# Side-chain swaps in a nanobody against a Lactobacillus helix-turn-helix protein

The target is a helix-turn-helix domain-containing protein from Lactobacillus.

Target sequence: MKIGQALKEERQKLGLTQEQMIKGIINKGHYSKIERGLESTSIDTLFRILLKHHIDISDFFNKVKDN

Starting nanobody: QVQLVETGGGLVQPGGSLRLSCAASGFLSRDYVRGWARQVPGKGLEWVSYIVSGHEPIYQDSVKGRFTISRDNAKSTVYLQMNSLKPEDTAVYYCATFSIDYGSGSARSSWGQGTQVTVSS

Folding the sequences together gives this model.
Amino acid sequence: MKIGQALKEERQKLGLTQEQMIKGIINKGHYSKIERGLESTSIDTLFRILLKHHIDISDFFNKVKDN
Amino acid sequence: QVQLVETGGGLVQPGGSLRLSCAASGFLSRDYVRGWARQVPGKGLEWVSYIVSGHEPIYQDSVKGRFTISRDNAKSTVYLQMNSLKPEDTAVYYCATFSIDYGSGSARSSWGQGTQVTVSS
């Protein structure tokens, strides 16, 4: 699964808007493009998002590693 | 491409200390997150600690105040100082790196073979 799709799925499970997902980390316009696969994210930004929302790092990376 | 080798595991009594080292070889860019995970007997793999660039290191609640992660960039090495060890810290400890392939948008990870830490009387 692509990182953007996995982020969208985690956000939807939590019932969050895109802005709520990334508030204080990146801007919403940038994040919208990341979810759609139109822009990449840095690994540091990805970890900050996952940690902010207590998303299990191992579970997330199992979904998105090399496919 | 990145190879990771853990060292420093062993047998130690409760309350003791160990220092794990993880040396990386091969190509290693600045855009890597490095950390430690452990495989506790009878449980799944759990994260212990990671270093995120530009931020304080992050620790699992059960190890906060006892474990310290650090890095030496000149040696491409990450350390885990484990103090006040408890029997429940017994596990195989793995170091890992995480990155993103910007071309494909996929995550990449590399893992060491693990080092055994046993805390027992």

Every structure here is a computed model, and every binding outcome is predicted from such models rather than measured.

## 1. What does Y102F do in CDR3?

The binder's Tyr102 (numbered sequentially, not by an antibody scheme) rests against the target's Ser40, and Y102F removes its hydroxyl. The swap is predicted to be harmful, so the starting design remains the incumbent. The variant cannot be placed reliably on the target, leaving no new contacts to interpret. A polar group may matter here, but that is tentative.

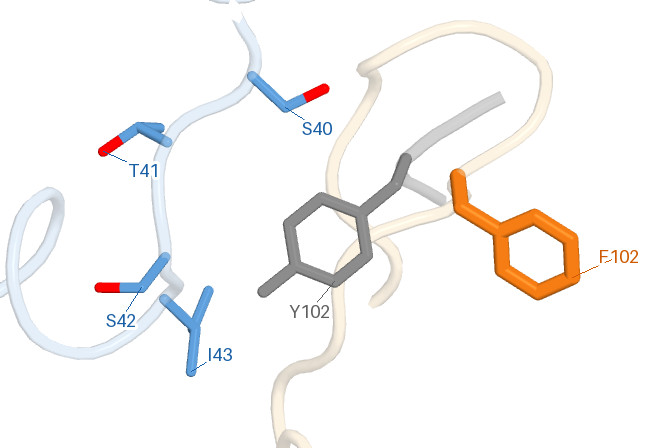
Y102F near target Ser40, Thr41, Ser42 and Ile43, with the old side chain in gray, the new one in orange and target residues in blue. Only one of the repeated predictions is pictured each time, with dashes for its possible hydrogen bonds; the text follows the consensus of the predictions, so the two can differ.

## 2. How does V52L play out in CDR2?

The binder's Val52 touches target Asp44 and Phe47, and V52L lengthens it by one carbon. Predicted affinity rises sharply, and this design becomes the incumbent.

Leu52 keeps those neighbours and also reaches target Arg48. Nearby, the binder's Ser53 side chain and Gly54 backbone gain hydrogen bonds to target Asp44, and its Glu56 forms a salt bridge with Arg48, although its Phe98 leaves target Ile43. Leucine's extra reach probably seats the loop so that its polar groups find partners.

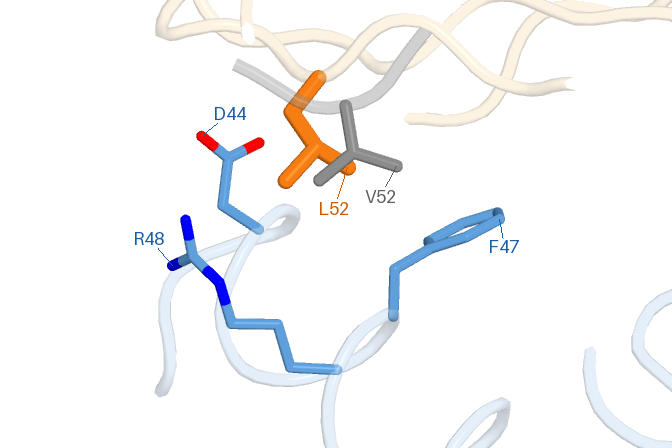
V52L with target Asp44, Phe47 and Arg48.

## 3. What happens when G54S adds a side chain?

Gly54 in CDR2 now hydrogen-bonds to target Asp44 through its backbone. With G54S, the modelled interaction gets stronger, and the swap joins V52L in the incumbent. Ser54 makes the same backbone bond, so the contacts don't explain the gain. Serine is less flexible than glycine and may steady the loop.

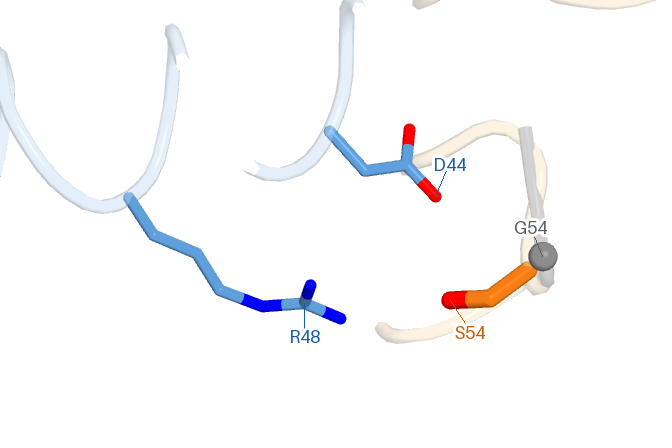
G54S beside target Asp44 and Arg48.

## 4. What follows from the polar swap L52T?

L52T puts a small, hydroxyl-bearing threonine where the binder's leucine lies against target Asp44, Phe47 and Arg48. Predicted affinity falls, and leucine stays. Thr52 touches only Asp44. Binder Ser54 gains a side-chain hydrogen bond to that aspartate, but this apparently cannot make up for the lost packing.

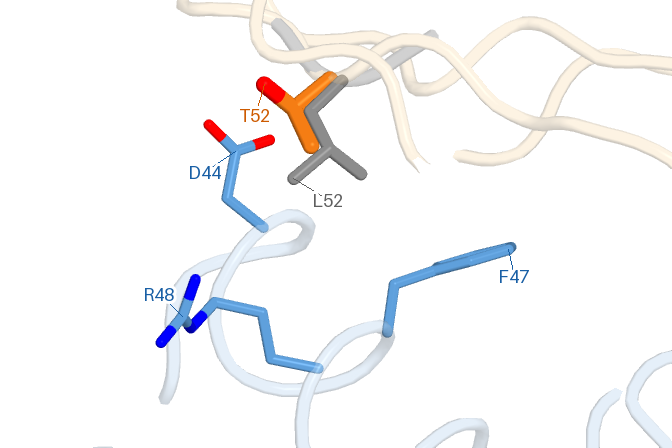
L52T with target Asp44, Phe47 and Arg48.

## 5. How does the isomer swap L52I compare?

Binder Leu52 spans target Asp44, Phe47 and Arg48. L52I preserves its size and hydrophobicity while moving the branch closer to the backbone. The modelled interaction gets much weaker, and the incumbent stands.

Ile52 misses Arg48, and the binder loses both the Glu56 salt bridge and the Ser54 backbone bond, though its Asp31 and Phe98 pick up target Ile43. Shape seems decisive: valine, threonine and isoleucine all branch at the first side-chain carbon, and none reaches Arg48.

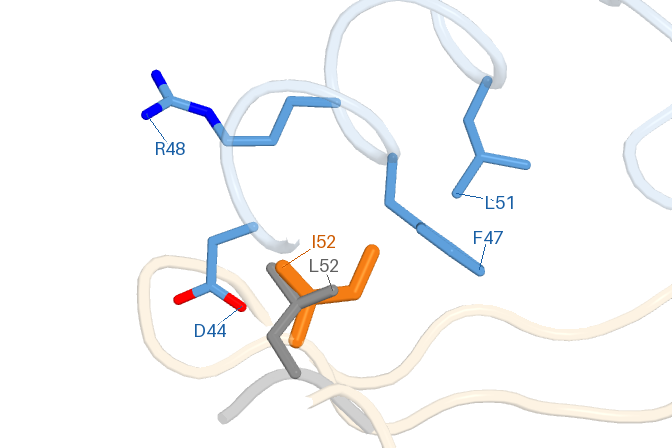
L52I among target Asp44, Phe47, Arg48 and Leu51.

## 6. What do F98Y/G105S do together?

In CDR3, Phe98 sits against target Phe47, Ile57 and Phe61, while Gly105 shares a backbone hydrogen bond with target Ile3. This round gives each position a hydroxyl-bearing side chain. Predicted affinity is about the same, and the pair is not adopted. Tyr98 and Ser105 keep the old contacts, which suggests that both fit, though opposing effects could be cancelling.

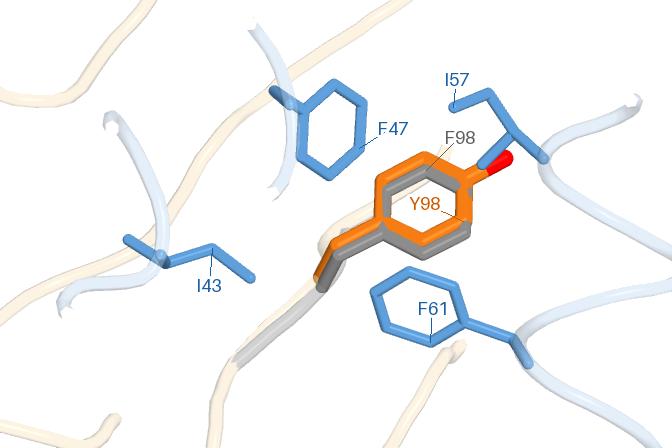
F98Y with target Ile43, Phe47, Ile57 and Phe61.

## 7. What does an aromatic ring do in I100F?

Ile100 in CDR3 nestles among target Ile3, Thr41, Ser42 and Ile43. Enlarging it with I100F is predicted to be harmful, so isoleucine remains.

Phe100 adds contact with target Leu46, while binder Tyr102 bonds to the target's Ile43 backbone and binder Ala107 meets target Val64. However, the backbone hydrogen bonds from binder Ser104 and Gly105 to target Lys2 and Ile3 disappear. The ring probably shifts the loop at a cost that the new contacts cannot repay.

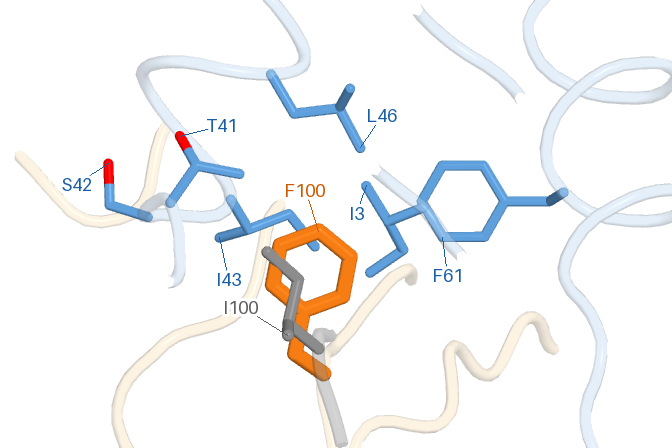
I100F amid target Ile3, Thr41, Ser42, Ile43, Leu46 and Phe61.

## 8. How does a positive charge fare in L52R?

The binder's Leu52 touches Phe47 and the oppositely charged Asp44 and Arg48 on the target. L52R places an arginine among them. Computed affinity falls steeply, and the swap is dropped.

Arg52 forms a salt bridge with Asp44, but gives up Phe47 and brings its charge close to Arg48. Binder Ser53 also loses its bonds to Asp44, and binder Tyr50 leaves target Ile57. Repulsion and lost contacts likely outweigh the new ion pair.

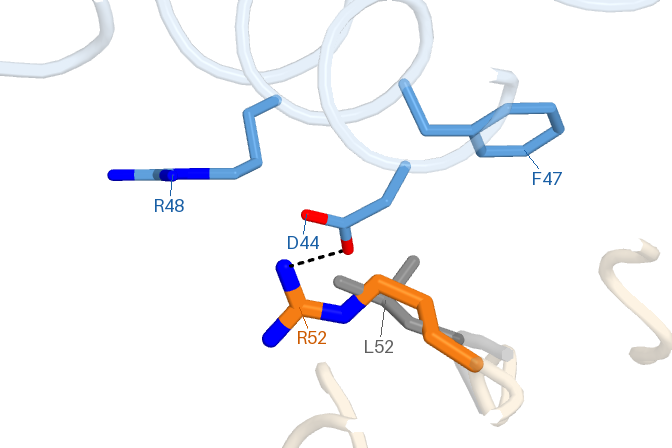
L52R beside target Asp44, Phe47 and Arg48.

## 9. What comes of enlarging CDR3 with G105F/S106R?

Binder Gly105 bonds to the backbone of target Ile3, and binder Ser106 touches target Asp66. G105F/S106R makes both much bulkier. The pair is predicted to be harmless but no help, leaving the incumbent in place.

Phe105 keeps the backbone bond and meets target Lys2, Gly37, Glu39 and Ser40, while Arg106 touches Lys2 and Asp66. Among other shifts, binder Ile100 leaves target Thr41 and Ser42, and binder Ser104 trades its bond to Lys2 for one to Asp66. Gains and losses plausibly balance.

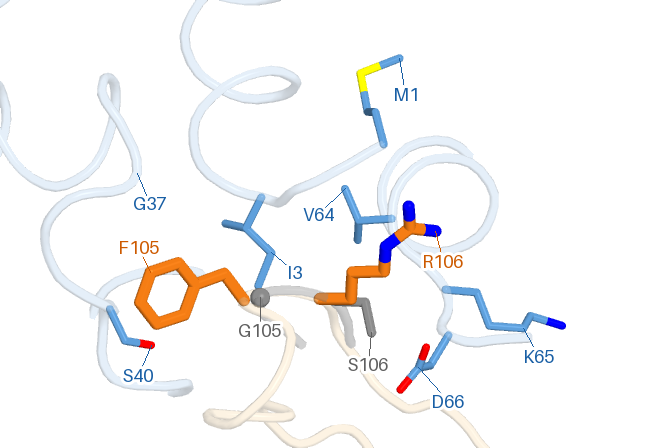
G105F/S106R with target Met1, Ile3, Gly37, Ser40, Val64, Lys65 and Asp66.

## 10. How does CDR2 respond to S54Y?

S54Y puts a large ring on binder Ser54, whose backbone hydrogen-bonds to target Asp44. The modelled interaction weakens, so serine is retained. Tyr54 loses the bond and only grazes Asp44, perhaps because its bulk keeps this part of the loop from settling against the target.

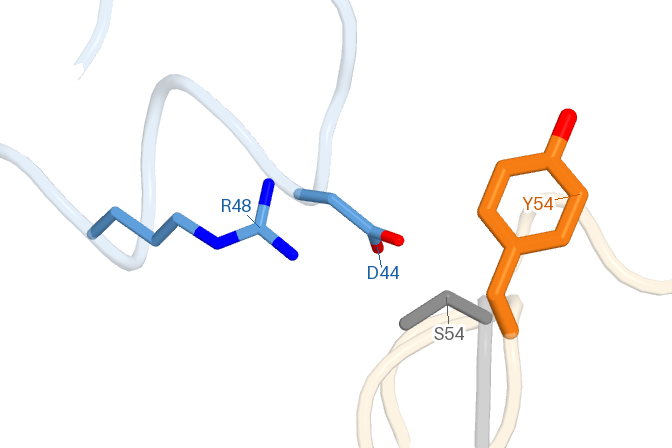
S54Y near target Asp44 and Arg48.

## 11. What changes when F98M trades a ring for a chain?

Binder Phe98 contacts the target's hydrophobic Phe47, Ile57 and Phe61, and F98M substitutes a flexible side chain that is still nonpolar. The result is a large fall in predicted affinity, and the incumbent is unchanged. Met98 holds on to Phe47 and Phe61 but loses Ile57. A broad, rigid ring probably covers this aromatic-rich patch better.

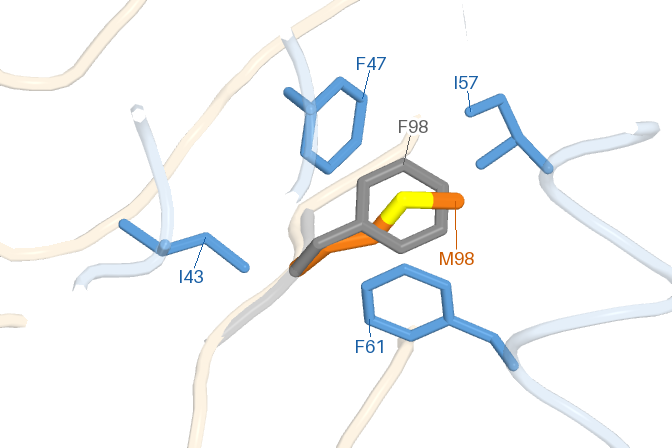
F98M with target Ile43, Phe47, Ile57 and Phe61.

## 12. What does removing a charge with R108Q do?

Arg108 in CDR3 only brushes target Phe61, and R108Q makes it neutral. Predicted affinity holds roughly steady, and the swap is not carried forward. Gln108 has the same glancing contact, suggesting that this position lies at the edge of the interface, where its charge matters little.

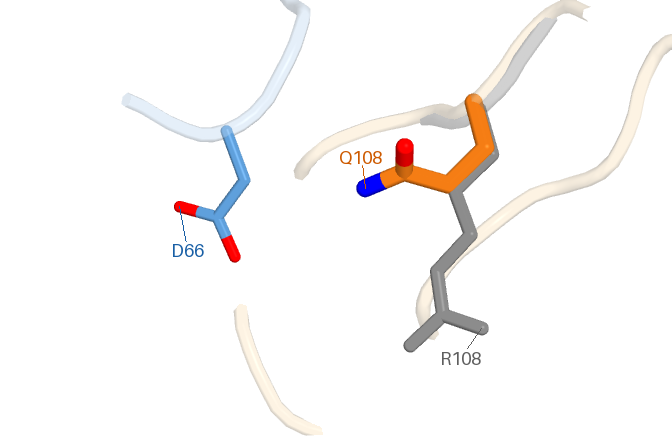
R108Q shown with target Asp66.

## 13. How do neighbouring rings behave in S53Y/S54F?

Binder Ser53 hydrogen-bonds to target Asp44 through both side chain and backbone, and binder Ser54 does so through its backbone. S53Y/S54F makes both aromatic. This round is predicted to be very harmful, and the serines stay.

The backbone bonds survive, but the serine hydroxyl's bond is gone. Binder Leu52 loses Asp44 and binder Glu56 loses its salt bridge with target Arg48, even as binder His55 gains bonds to both target residues. The loop seems to rearrange around the bulk, though the loss cannot be assigned to either swap alone.

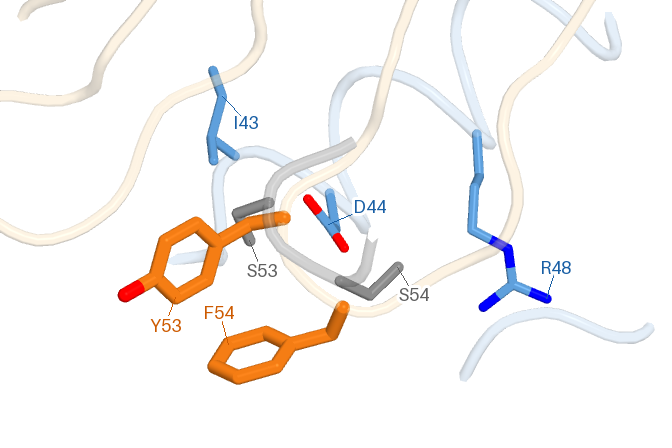
S53Y/S54F beside target Ile43, Asp44 and Arg48.

## 14. What difference does Y102H make?

Y102H replaces the binder's tyrosine, which lies against target Ser40, with a smaller polar ring. The modelled interaction is about as strong as before, so the incumbent keeps tyrosine. His102 still touches Ser40 and adds a hydrogen bond to it. Together with round 1, this hints that the position prefers a ring with a polar group.

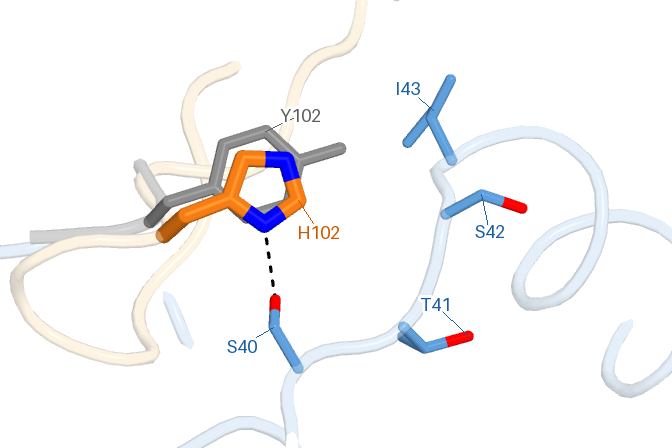
Y102H near target Ser40, Thr41, Ser42 and Ile43.

## 15. What does the pairing F98Y/S106T do?

Binder Phe98 lies against target Phe47, Ile57 and Phe61, and binder Ser106 against target Asp66. F98Y/S106T adds a hydroxyl to the first and a methyl group to the second. Predicted affinity rises, and both swaps enter the incumbent.

Tyr98 keeps the same partners, while Thr106 touches target Val64 and Lys65 as well as Asp66. That wider contact is a plausible reason, since F98Y brought no gain alongside G105S. Neither swap is tested alone, however, so the credit belongs to the pair.

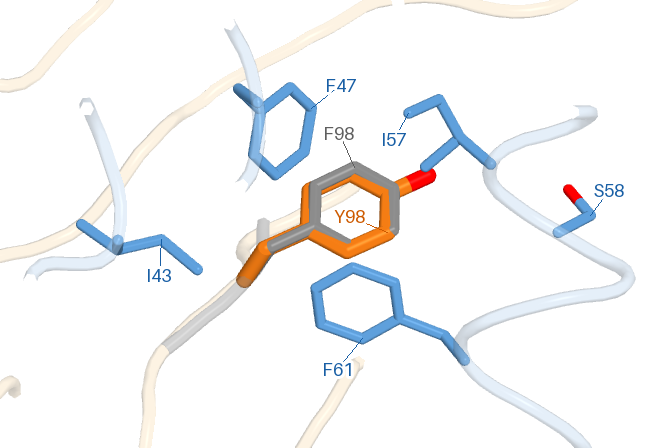
F98Y with target Ile43, Phe47, Ile57, Ser58 and Phe61.

## 16. What happens when I100V removes a carbon?

I100V shortens the binder side chain that touches target Ile3, Thr41, Ser42 and Ile43. It is predicted to be harmless, with no clear gain, and isoleucine is kept. Val100 lets go of Thr41 and Ser42 but retains Ile3 and Ile43, so these hydrophobic partners are probably the ones that matter most.

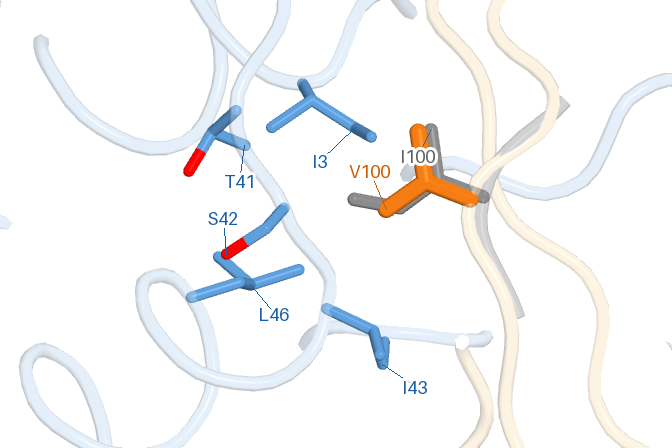
I100V among target Ile3, Thr41, Ser42, Ile43 and Leu46.

## Which design comes out ahead?

The best design is the incumbent from round 15, carrying V52L/G54S/F98Y/S106T. Its predicted binding is far stronger than that of the starting nanobody, and its interface is modelled with confidence.

Final nanobody: QVQLVETGGGLVQPGGSLRLSCAASGFLSRDYVRGWARQVPGKGLEWVSYILSSHEPIYQDSVKGRFTISRDNAKSTVYLQMNSLKPEDTAVYYCATYSIDYGSGTARSSWGQGTQVTVSS

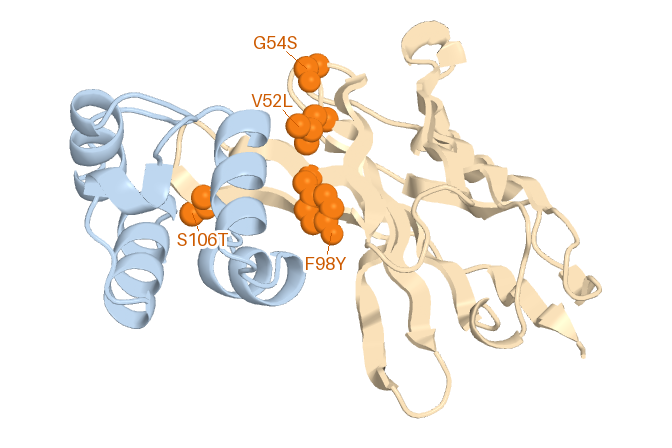
The final complex, with the target in pale blue, the binder in pale orange and side chains that differ from the start as orange spheres.

## What does this target want from a binder?

Around the target's helical Asp44, Phe47 and Arg48, the predictions favor leucine at binder position 52, small serines at 53 and 54 bonding to Asp44, and binder Glu56 paired with Arg48. On the hydrophobic patch of target Phe47, Ile57 and Phe61, they favor an aromatic ring at binder position 98. The binder's Val33, Tyr50 and Ile58 supply further packing, though no round varies them.

Elsewhere in CDR3, the models favor isoleucine or valine at 100, a polar ring at 102, and backbone bonds from 104 and 105 to target Lys2 and Ile3. Binder Thr106, lying along target Val64 to Asp66, is favored in combination with Tyr98.

The predictions argue against valine, threonine, isoleucine or arginine at binder position 52, bulky rings in place of the serines at 53 and 54, methionine at 98, and phenylalanine at 100 or 102. They favor new contacts that leave both loops' hydrogen bonds intact.